# Reading the interface of a minibinder for MsrB

A site built mostly from loops asks a binder to solve several chemical problems at once. On bacterial peptide methionine sulfoxide reductase MsrB, aromatic rings and other greasy side chains lie among serines, glycines and charged groups. A binder has to cover the nonpolar surface while finding partners for the polar atoms it takes away from water.

Target sequence: MTDVKKTDAEWREELTPEQYAVCRCGGTEAPFTGEYWDTKTPGTYHCAGCGAPLFSSDTKYESGSGWPSFWDAIDENAVAEKTDTSHGMVRTEILCAKCDSHLGHVFPDGPQPTGFRYCTNSASLKLEPHDK

Starting minibinder, 69 residues: EVRDVELAGRPALRIPLKDGYYAILYKTYVRAPNGDNVFIVAFYDKDGNFKYPLPYYRKTPEEVIKILQ

The predicted pose of the binder on its target:
């Protein structure tokens, strides 16, 4: 159960069409097109839907995939997981634990120390730079 | 017919699928810590709209083509 209680109309009003399509409808942005796939700015990545902190730039790395990639979430309760059997392949969907917005998927092909790649859509994220 | 393409400055294979859909296999790949190569394949509809990506583990490009076609 998420903590955030917004109606679909409120989501549509507060999110851009691109953010809504990804966060609420489960879409995926095209590779190499998002705002953050090649960003190296230090900071915290927050949920575009509800503002919850999700990822630290400290775990962001260059995966070569064309999407923002992190080897860990910001803490153990930030990101929820759900089995996704779409498109003839089993994947693990990742969602904002607070508002259930779609973030992307997590894969077991990431670097040490976790071995995971949290593969996210820029449209689901908002970077808060450390420098403010 | 599978052919070499360049998309946004990146070398790739364009793999035709049914009904005018196609897949783009970027020749770069994600390297897993255990040494496995992971090809990320992007799927497009007949109008060129991106639909979704899928990872292919422990495959050559030739093997991925055979799976998709």
């Amino acid at each position: 159960m998420t903590d955030v209680k917004k109606t679909d109309a409120e989501w549509r009003e507060e999110l851009t069409p691109e953010q809504y399509a990804v966060c609420r409808c489960g879409g995926t942005e095209a590779p190499f097109t998002g705002e953050y796939w090649d960003t190296k700015t230090p900071g915290t990545y927050h949920c575009a839907g509800c503002g919850a902190p999700l990822f630290s730039s400290d775990t962001k790395y260059e995966s070569g995939s064309g999407w923002p990639s992190f080897w860990d979430a910001i803490d153990e309760n930030a990101v929820a997981e759900k089995t996704d059997t779409s498109h003839g392949m089993v994947r693990t969907e990742i969602l904002c634990a607070k508002c259930d917005s779609h973030l992307g998927h997590v894969f077991p092909d990431g670097p040490q120390p976790t071995g995971f790649r949290y593969c996210t859509n820029s449209a689901s994220l908002k970077l808060e730079p450390h420098d403010k | 017919e599978v052919r070499d393409v360049e998309l946004a400055g990146r070398p790739a294979l364009r793999i035709p699928l049914k009904d005018g859909y196609y897949a783009i296999l970027y020749k770069t790949y994600v390297r897993a810590p255990n040494g496995d190569n992971v090809f990320i394949v992007a799927f497009y509809d007949k109008d060129g709209n991106f639909k979704y990506p899928l990872p292919y583990y422990r495959k050559t490009p030739e093997e991925v083509i055979k799976i998709l076609q």

All structures and binding effects here are computed, and only experiments could confirm them. Each variant is made from, and compared with, the best design so far, called the incumbent. Mutations always refer to the binder.

## D4E

Predicted engagement of the target intensifies greatly with D4E. The mutation lengthens an acidic side chain in the first strand, and neither form keeps steady contact with MsrB. Elsewhere, binder L7 gains contact with target F32, and binder Y26 settles against target S65 and hydrogen-bonds to its backbone. The benefit may be indirect, though the contacts do not show how it arises. This variant becomes the incumbent.

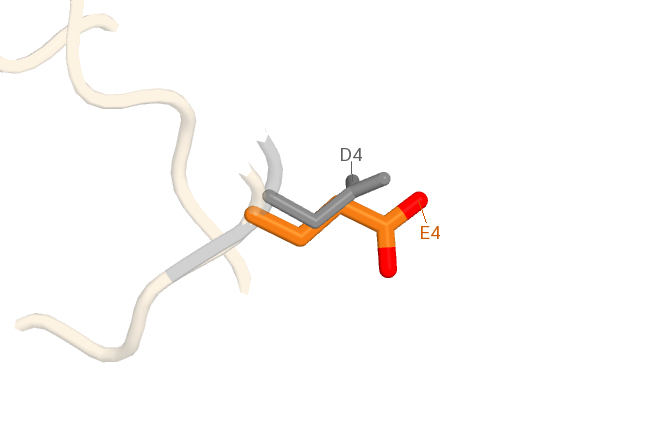
D4E, with the old side chain gray and the new one orange; target residues, blue in these close-ups, are too distant to be drawn here. The close-ups each come from a single predicted structure, whose polar contacts are dashed; some don't hold up in repeat predictions, and the text doesn't count them.

## P55D

Think of P55D as a large downgrade to predicted binding. In the fifth strand, binder P55 rests against target M89 and F107, and with aspartate there the complex cannot be modelled reliably. A carboxylate probably pays too much to shed its water beside these nonpolar groups, and the shape of the proline ring is lost too. Proline stays.

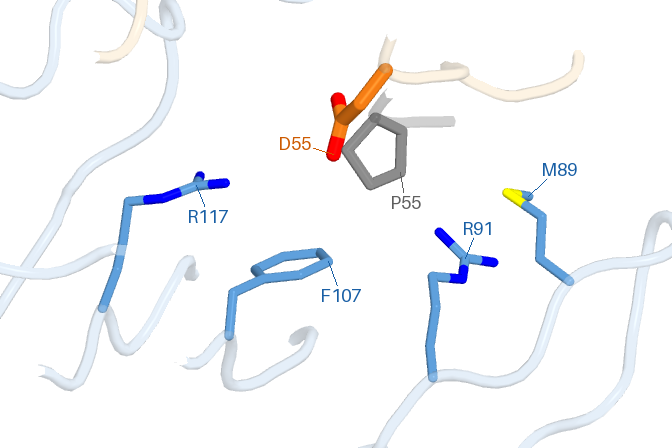
P55D with target M89, R91, F107 and R117.

## F50M

After F50M, the computed affinity for the target is higher. Binder F50, in a loop, lies across target T28, E29, A30 and P31. Methionine keeps all of these except E29, while binder Y26 picks up contact with target P31. A flexible nonpolar chain may fit this stretch more easily than a rigid ring does. The incumbent now carries D4E+F50M.

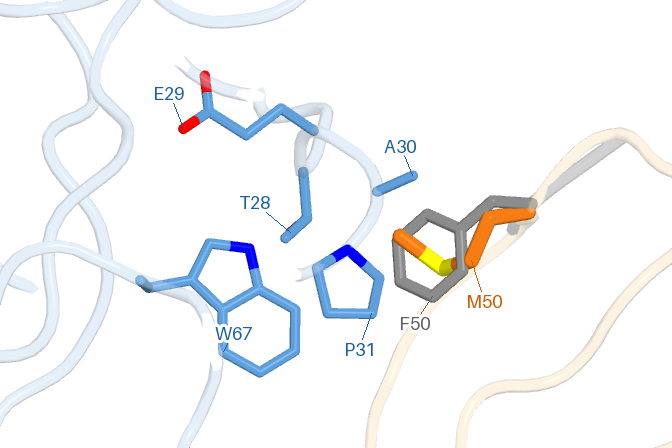
F50M with target T28, E29, A30, P31 and W67.

## P33S+L54I

Here's what P33S+L54I does to this binder: it sharply lowers predicted affinity. Binder P33, in a loop, only grazes target P108, whereas binder L54, in the fifth strand, meets target H87, M89 and R91. The variant has no dependable bound structure. Serine could loosen the loop, or isoleucine's branch near the backbone could spoil the fit, but the two effects cannot be separated. Neither mutation is kept.

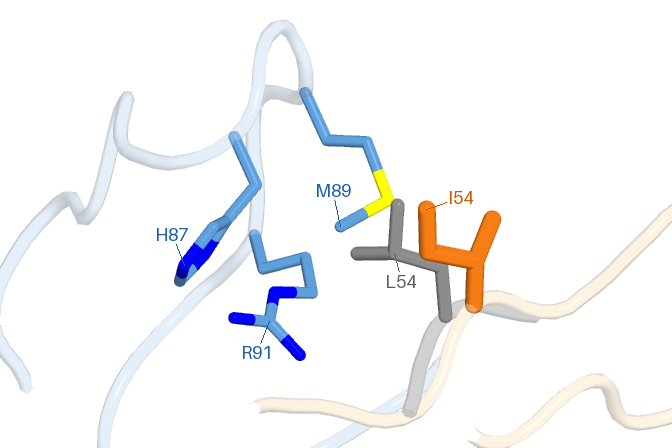
L54I with target H87, M89 and R91.

## P55D on the D4E+F50M background

For this P55D variant, expected affinity relative to the incumbent falls steeply. Binder P55 still lies against target M89 and F107 before the mutation, and once more aspartate leaves no trustworthy model of the complex. Methionine at binder position 50 evidently does not make this nonpolar spot tolerate the change, so proline is retained.

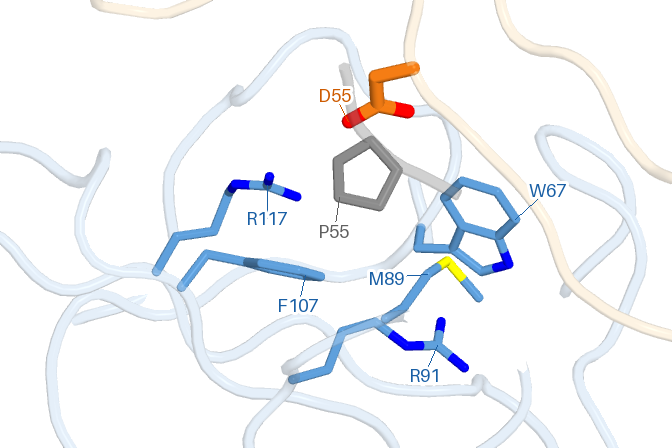
P55D with target W67, M89, R91, F107 and R117.

## Y26F

Modelled engagement of the target wanes greatly with Y26F. This third-strand mutation removes only a hydroxyl. The ring stays against target P31 and F32, but contact with target S65 disappears, including the hydrogen bond to its backbone. Binder L7 also leaves target F32, and binder T28 leaves target G64 and S65.

New contacts, from binder V30 to target S65 and binder P33 to target G110, do not compensate. The hydroxyl probably holds this part of the interface in register, and the incumbent keeps it.

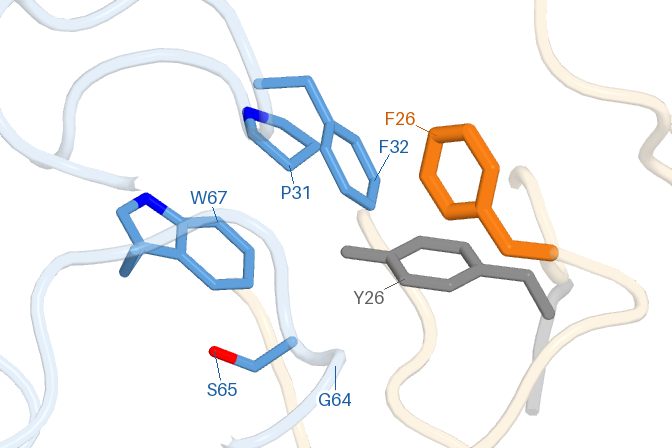
Y26F with target P31, F32, G64, S65 and W67.

## V30A+R31A

Think of V30A+R31A as a major downgrade to computed binding. In this binder loop, V30 touches target S63 and D109, and R31 just brushes D109. After the mutations, binder A30 still touches D109 and forms a backbone-to-backbone hydrogen bond with S63, while binder A31 forms one with D109.

Extra hydrogen bonds clearly do not guarantee a better prediction. Lost bulk or lost positive charge may outweigh them, although the contacts do not settle this. Both mutations are dropped.

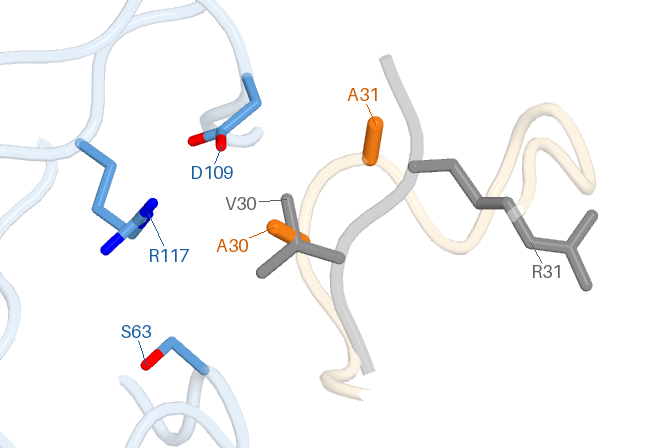
V30A+R31A with target S63, D109 and R117.

## V38R+L54Q

After V38R+L54Q, predicted affinity is much lower. Binder V38, in the fourth strand, sits against target D109, and binder L54 against target H87, M89 and R91. No credible bound arrangement emerges for the variant. Arginine might seem a natural partner for D109, but it could be too large for valine's space, and glutamine makes a greasy contact polar. Either could be responsible, and the incumbent stands.

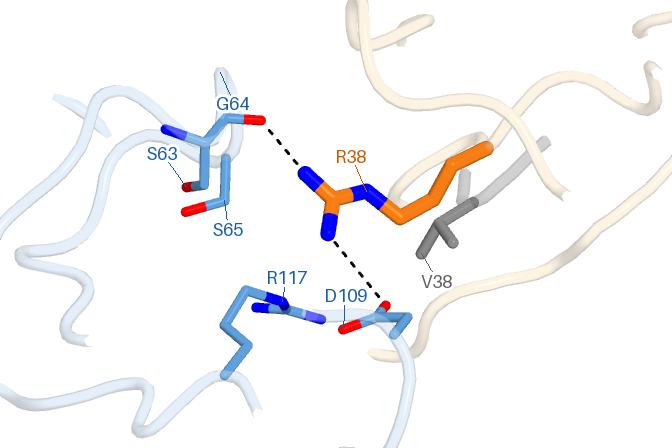
V38R with target S63, G64, S65, D109 and R117.

## R31V

Here's what R31V does to this binder: it cuts expected affinity drastically. Binder R31 makes only marginal contact with target D109, yet with valine the placement of the binder becomes uncertain. So light a contact does not explain the result. Arginine may support the loop's shape or offer longer-range attraction to D109, and either idea also fits the earlier variant containing R31A. Arginine stays.

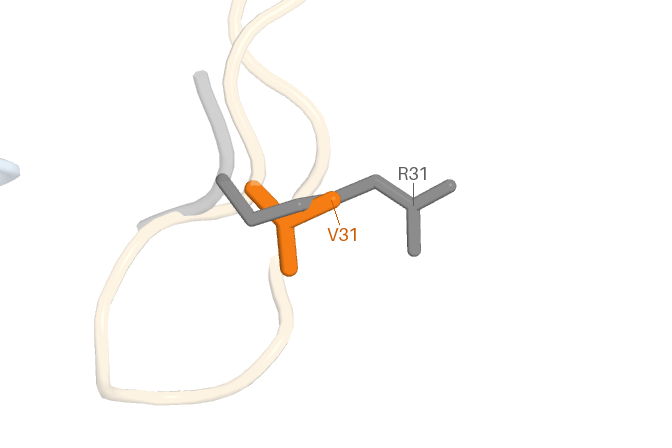
R31V, laid onto the earlier design's pose, with no target residue close enough to be drawn.

## A32Y+I40Y

For the A32Y+I40Y variant, computed affinity relative to the incumbent drops a long way. Binder A32 skims target D109 from its loop, and binder I40, in the fourth strand, leans on target W67. With both tyrosines, the complex has no reliable model. Crowding is a plausible cause, since each mutation adds a large ring, but it cannot be pinned on one position. Neither is carried forward.

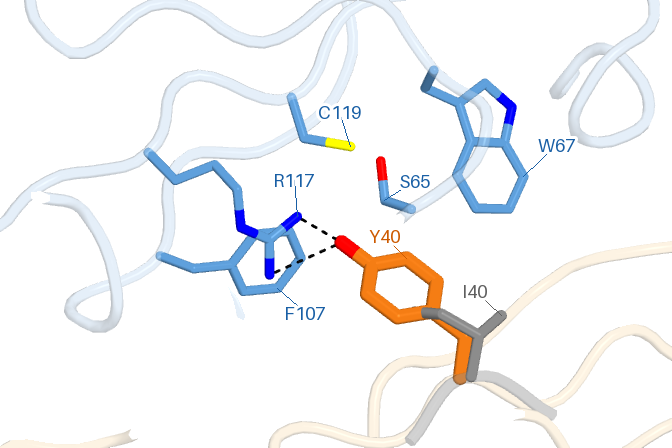
I40Y with target S65, W67, F107, R117 and C119.

## V30D+R58M

Predicted engagement of the target intensifies with V30D+R58M. Binder V30 touches target S63 and D109. Aspartate keeps those contacts, reaches and hydrogen-bonds to target Y61, and forms a salt bridge with target R117. It also brings like charges together near D109, a cost that the new partners may offset.

Binder position 58, in the fifth strand, has no steady target contact as either arginine or methionine. The aspartate offers the more visible explanation, but neither mutation is tested alone. Both join the incumbent.

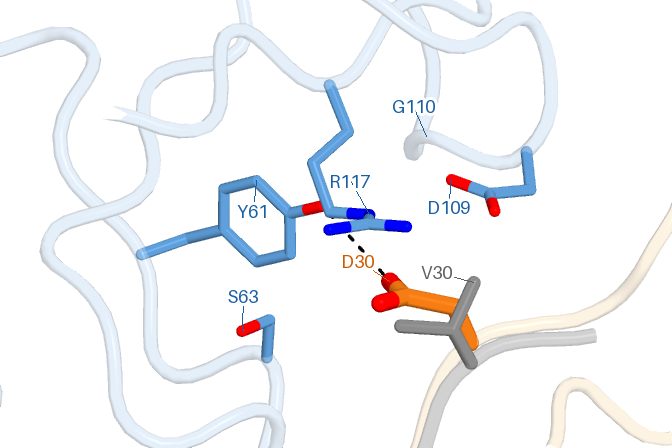
V30D with target Y61, S63, D109, G110 and R117.

## T28S+P53N

Think of T28S+P53N as a downgrade to modelled binding. The binder's own T28, in a loop, contacts target G64 and S65, while serine only skims target S63 through S65. In the fifth strand, binder P53 fits against target T28 and W67. Asparagine keeps W67 and the backbone hydrogen bond to target R91, but loses target T28.

Binder I40 gains target S65, but binder P33, L54 and P55 lose target P108, H87 and M89, respectively. That spread suggests a shift in how the binder sits. The incumbent is unchanged.

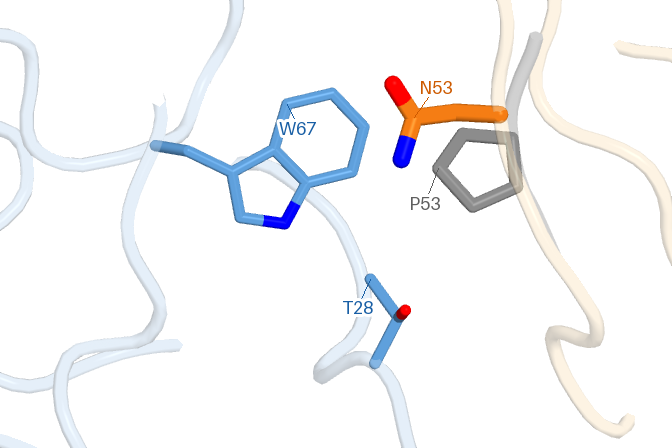
P53N with target T28 and W67.

## D30N+P33G

After D30N+P33G, expected affinity is far lower. Binder N30 has only a faint contact with target D109, having lost aspartate's hydrogen bond to Y61, salt bridge to R117 and contact with S63. Binder G33 gives up proline's contact with target P108. Removing the charge relieves the repulsion from D109, but any benefit is outweighed. Lost polar partners and a floppier loop could both contribute, and neither mutation is kept.

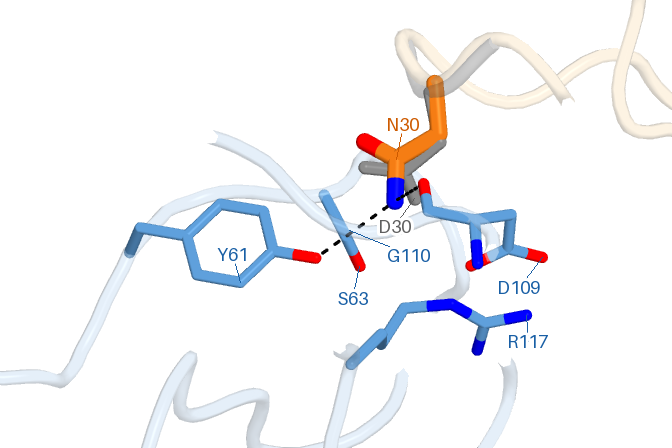
D30N with target Y61, S63, D109, G110 and R117.

## A8M

Here's what A8M does to this binder: it leaves predicted affinity about the same. Binder position 8, in a loop, touches target F32 as either alanine or methionine. The longer chain finds no new partner, suggesting that a methyl group already does what is useful here. The incumbent keeps alanine.

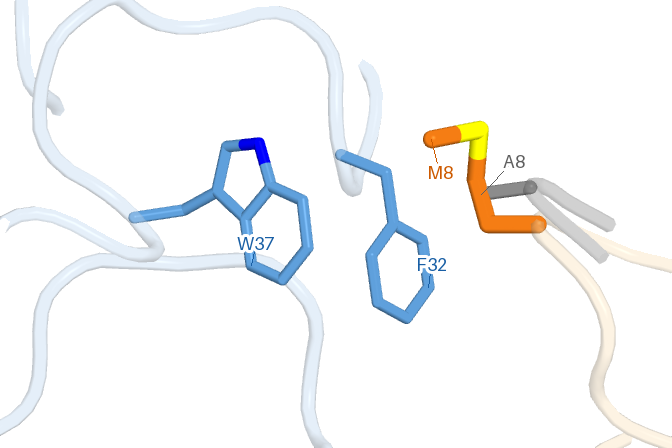
A8M with target F32 and W37.

## K27R+M50F

For the K27R+M50F variant, computed affinity relative to the incumbent stays roughly level. Binder position 27, in the third strand, remains positive and only grazes target G64. Phenylalanine at binder position 50 regains target E29 alongside T28, A30 and P31, while binder D30 loses its packing against target Y61.

Methionine's earlier advantage may therefore depend on the background, or K27R may mask the cost of reversing it. The incumbent retains K27 and M50.

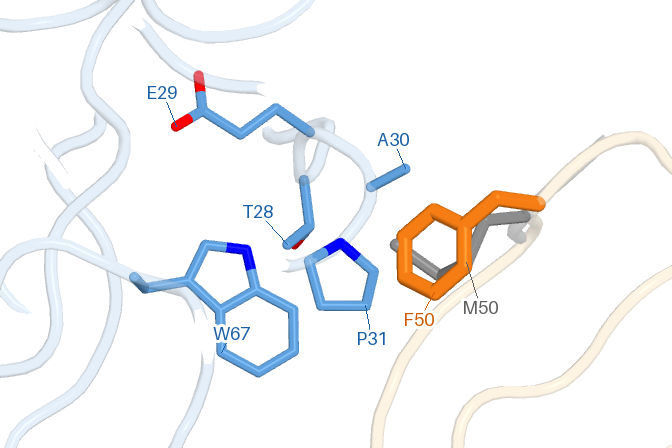
M50F with target T28, E29, A30, P31 and W67.

## T28S

Modelled engagement of the target persists essentially unchanged with T28S. Without threonine's methyl group, this binder residue keeps target S65 but loses G64. Binder D30 gains a hydrogen bond to target S63 and loses packing against Y61, binder R31 forms a backbone hydrogen bond with target D109, and binder I40 reaches target S65.

These changes seem to balance, and threonine stays. Because T28S is neutral alone, the loss with T28S+P53N probably comes from P53N or from the combination.

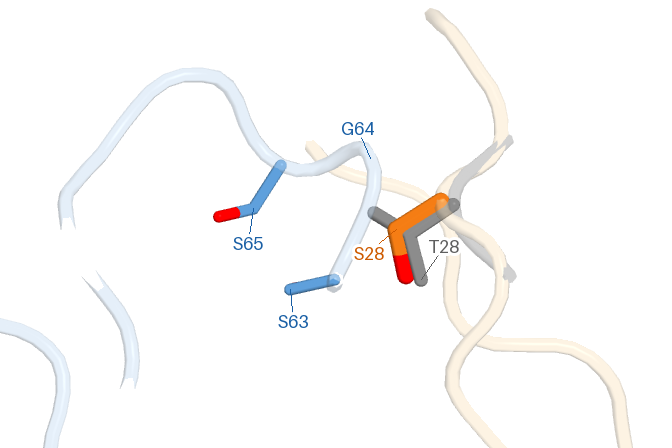
T28S with target S63, G64 and S65.

## I40L+Y57I

Think of I40L+Y57I as a severe downgrade to predicted binding. Binder I40 contacts target W67, and binder Y57, in the fifth strand, both touches and hydrogen-bonds to target D109. The variant cannot be placed on the target with confidence. Isoleucine's side chain cannot supply that hydrogen bond, and leucine presents a different shape to W67, so either mutation may be at fault. Both are discarded.

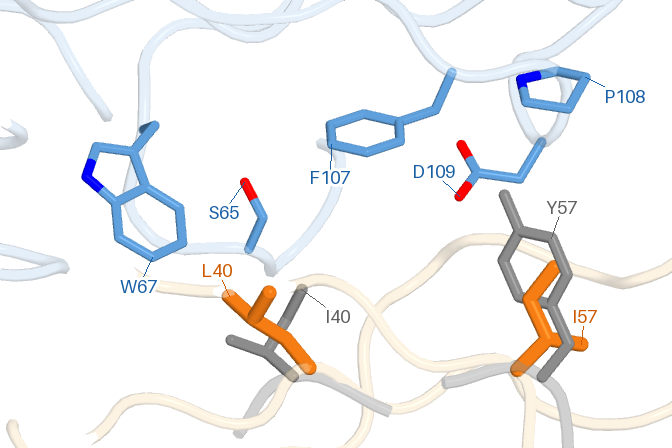
I40L+Y57I, laid onto the earlier design's pose, with target S65, W67, F107, P108 and D109.

## Y52F

After Y52F, the expected affinity is about the same. In the binder's fifth strand, either ring lies against target H87, and the only contact lost is the packing of binder D30 against target Y61. Unlike the hydroxyl of binder Y26, this one has no hydrogen bond to the target, which probably makes it dispensable. The incumbent keeps tyrosine.

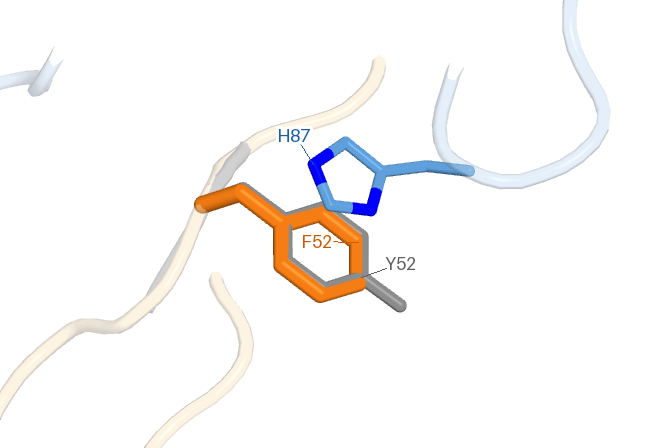
Y52F with target H87.

## Y52S+P55F

Here's what Y52S+P55F does to this binder: it greatly lowers computed affinity. Binder S52 hardly reaches target H87. Binder F55 keeps target F107 but trades M89 for R91, while binder L54 loses target R91 and binder Y56 loses target M89. The missing ring at 52, the added bulk at 55, or both may unsettle the strand. The incumbent is retained.

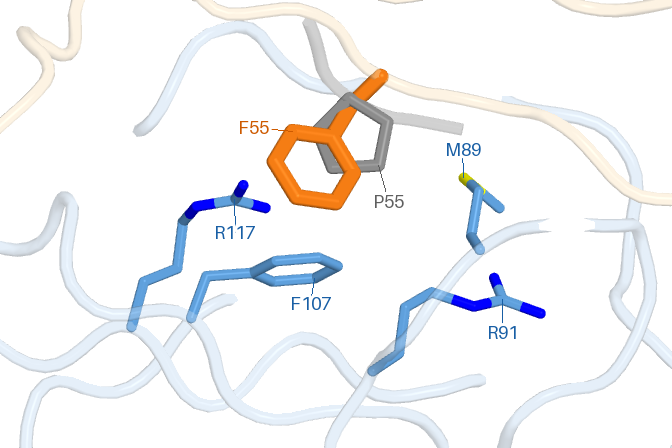
P55F with target M89, R91, F107 and R117.

## The final design

The best design overall carries D4E+V30D+F50M+R58M. Its predicted binding is far better than that of the starting design, and its interface is modelled with confidence.

Final sequence: EVREVELAGRPALRIPLKDGYYAILYKTYDRAPNGDNVFIVAFYDKDGNMKYPLPYYMKTPEEVIKILQ

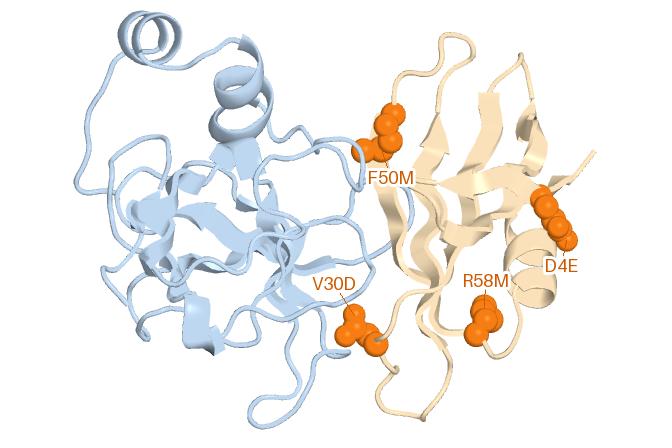
The final complex, with the target pale blue, the binder pale orange and side chains that differ from the start shown as orange spheres.

## What MsrB wants from a binder

The predictions favor nonpolar cover for target P31 and F32, supplied by binder L7, A8, Y26 and M50, with help from R10. Binder position 26 needs tyrosine, whose hydroxyl reaches the backbone of target S65. Position 50 does well with methionine, although phenylalanine is comparable alongside K27R.

Around target W67, H87, M89 and F107, they favor closely fitting nonpolar shapes: binder I40, P53, L54 and P55, plus a ring at 52, where tyrosine and phenylalanine both serve. Avoid aspartate at 55. The other losses here come from paired mutations, so they warn against changing bulk, branching or polarity without identifying a single culprit.

At the polar patch, the favored arrangement has binder D30 facing target Y61 and R117, binder Y57 hydrogen-bonding to target D109, and binder V38 beside that same aspartate. The support for these choices also comes from paired mutations. Keep binder R31 despite its slight contact, and be wary of replacing P33 in the same loop.

Finally, the predictions favor retaining binder E4 and, less certainly, M58, though neither steadily touches the target. They show no gain from a longer side chain at binder position 8 or from trimming threonine to serine at 28.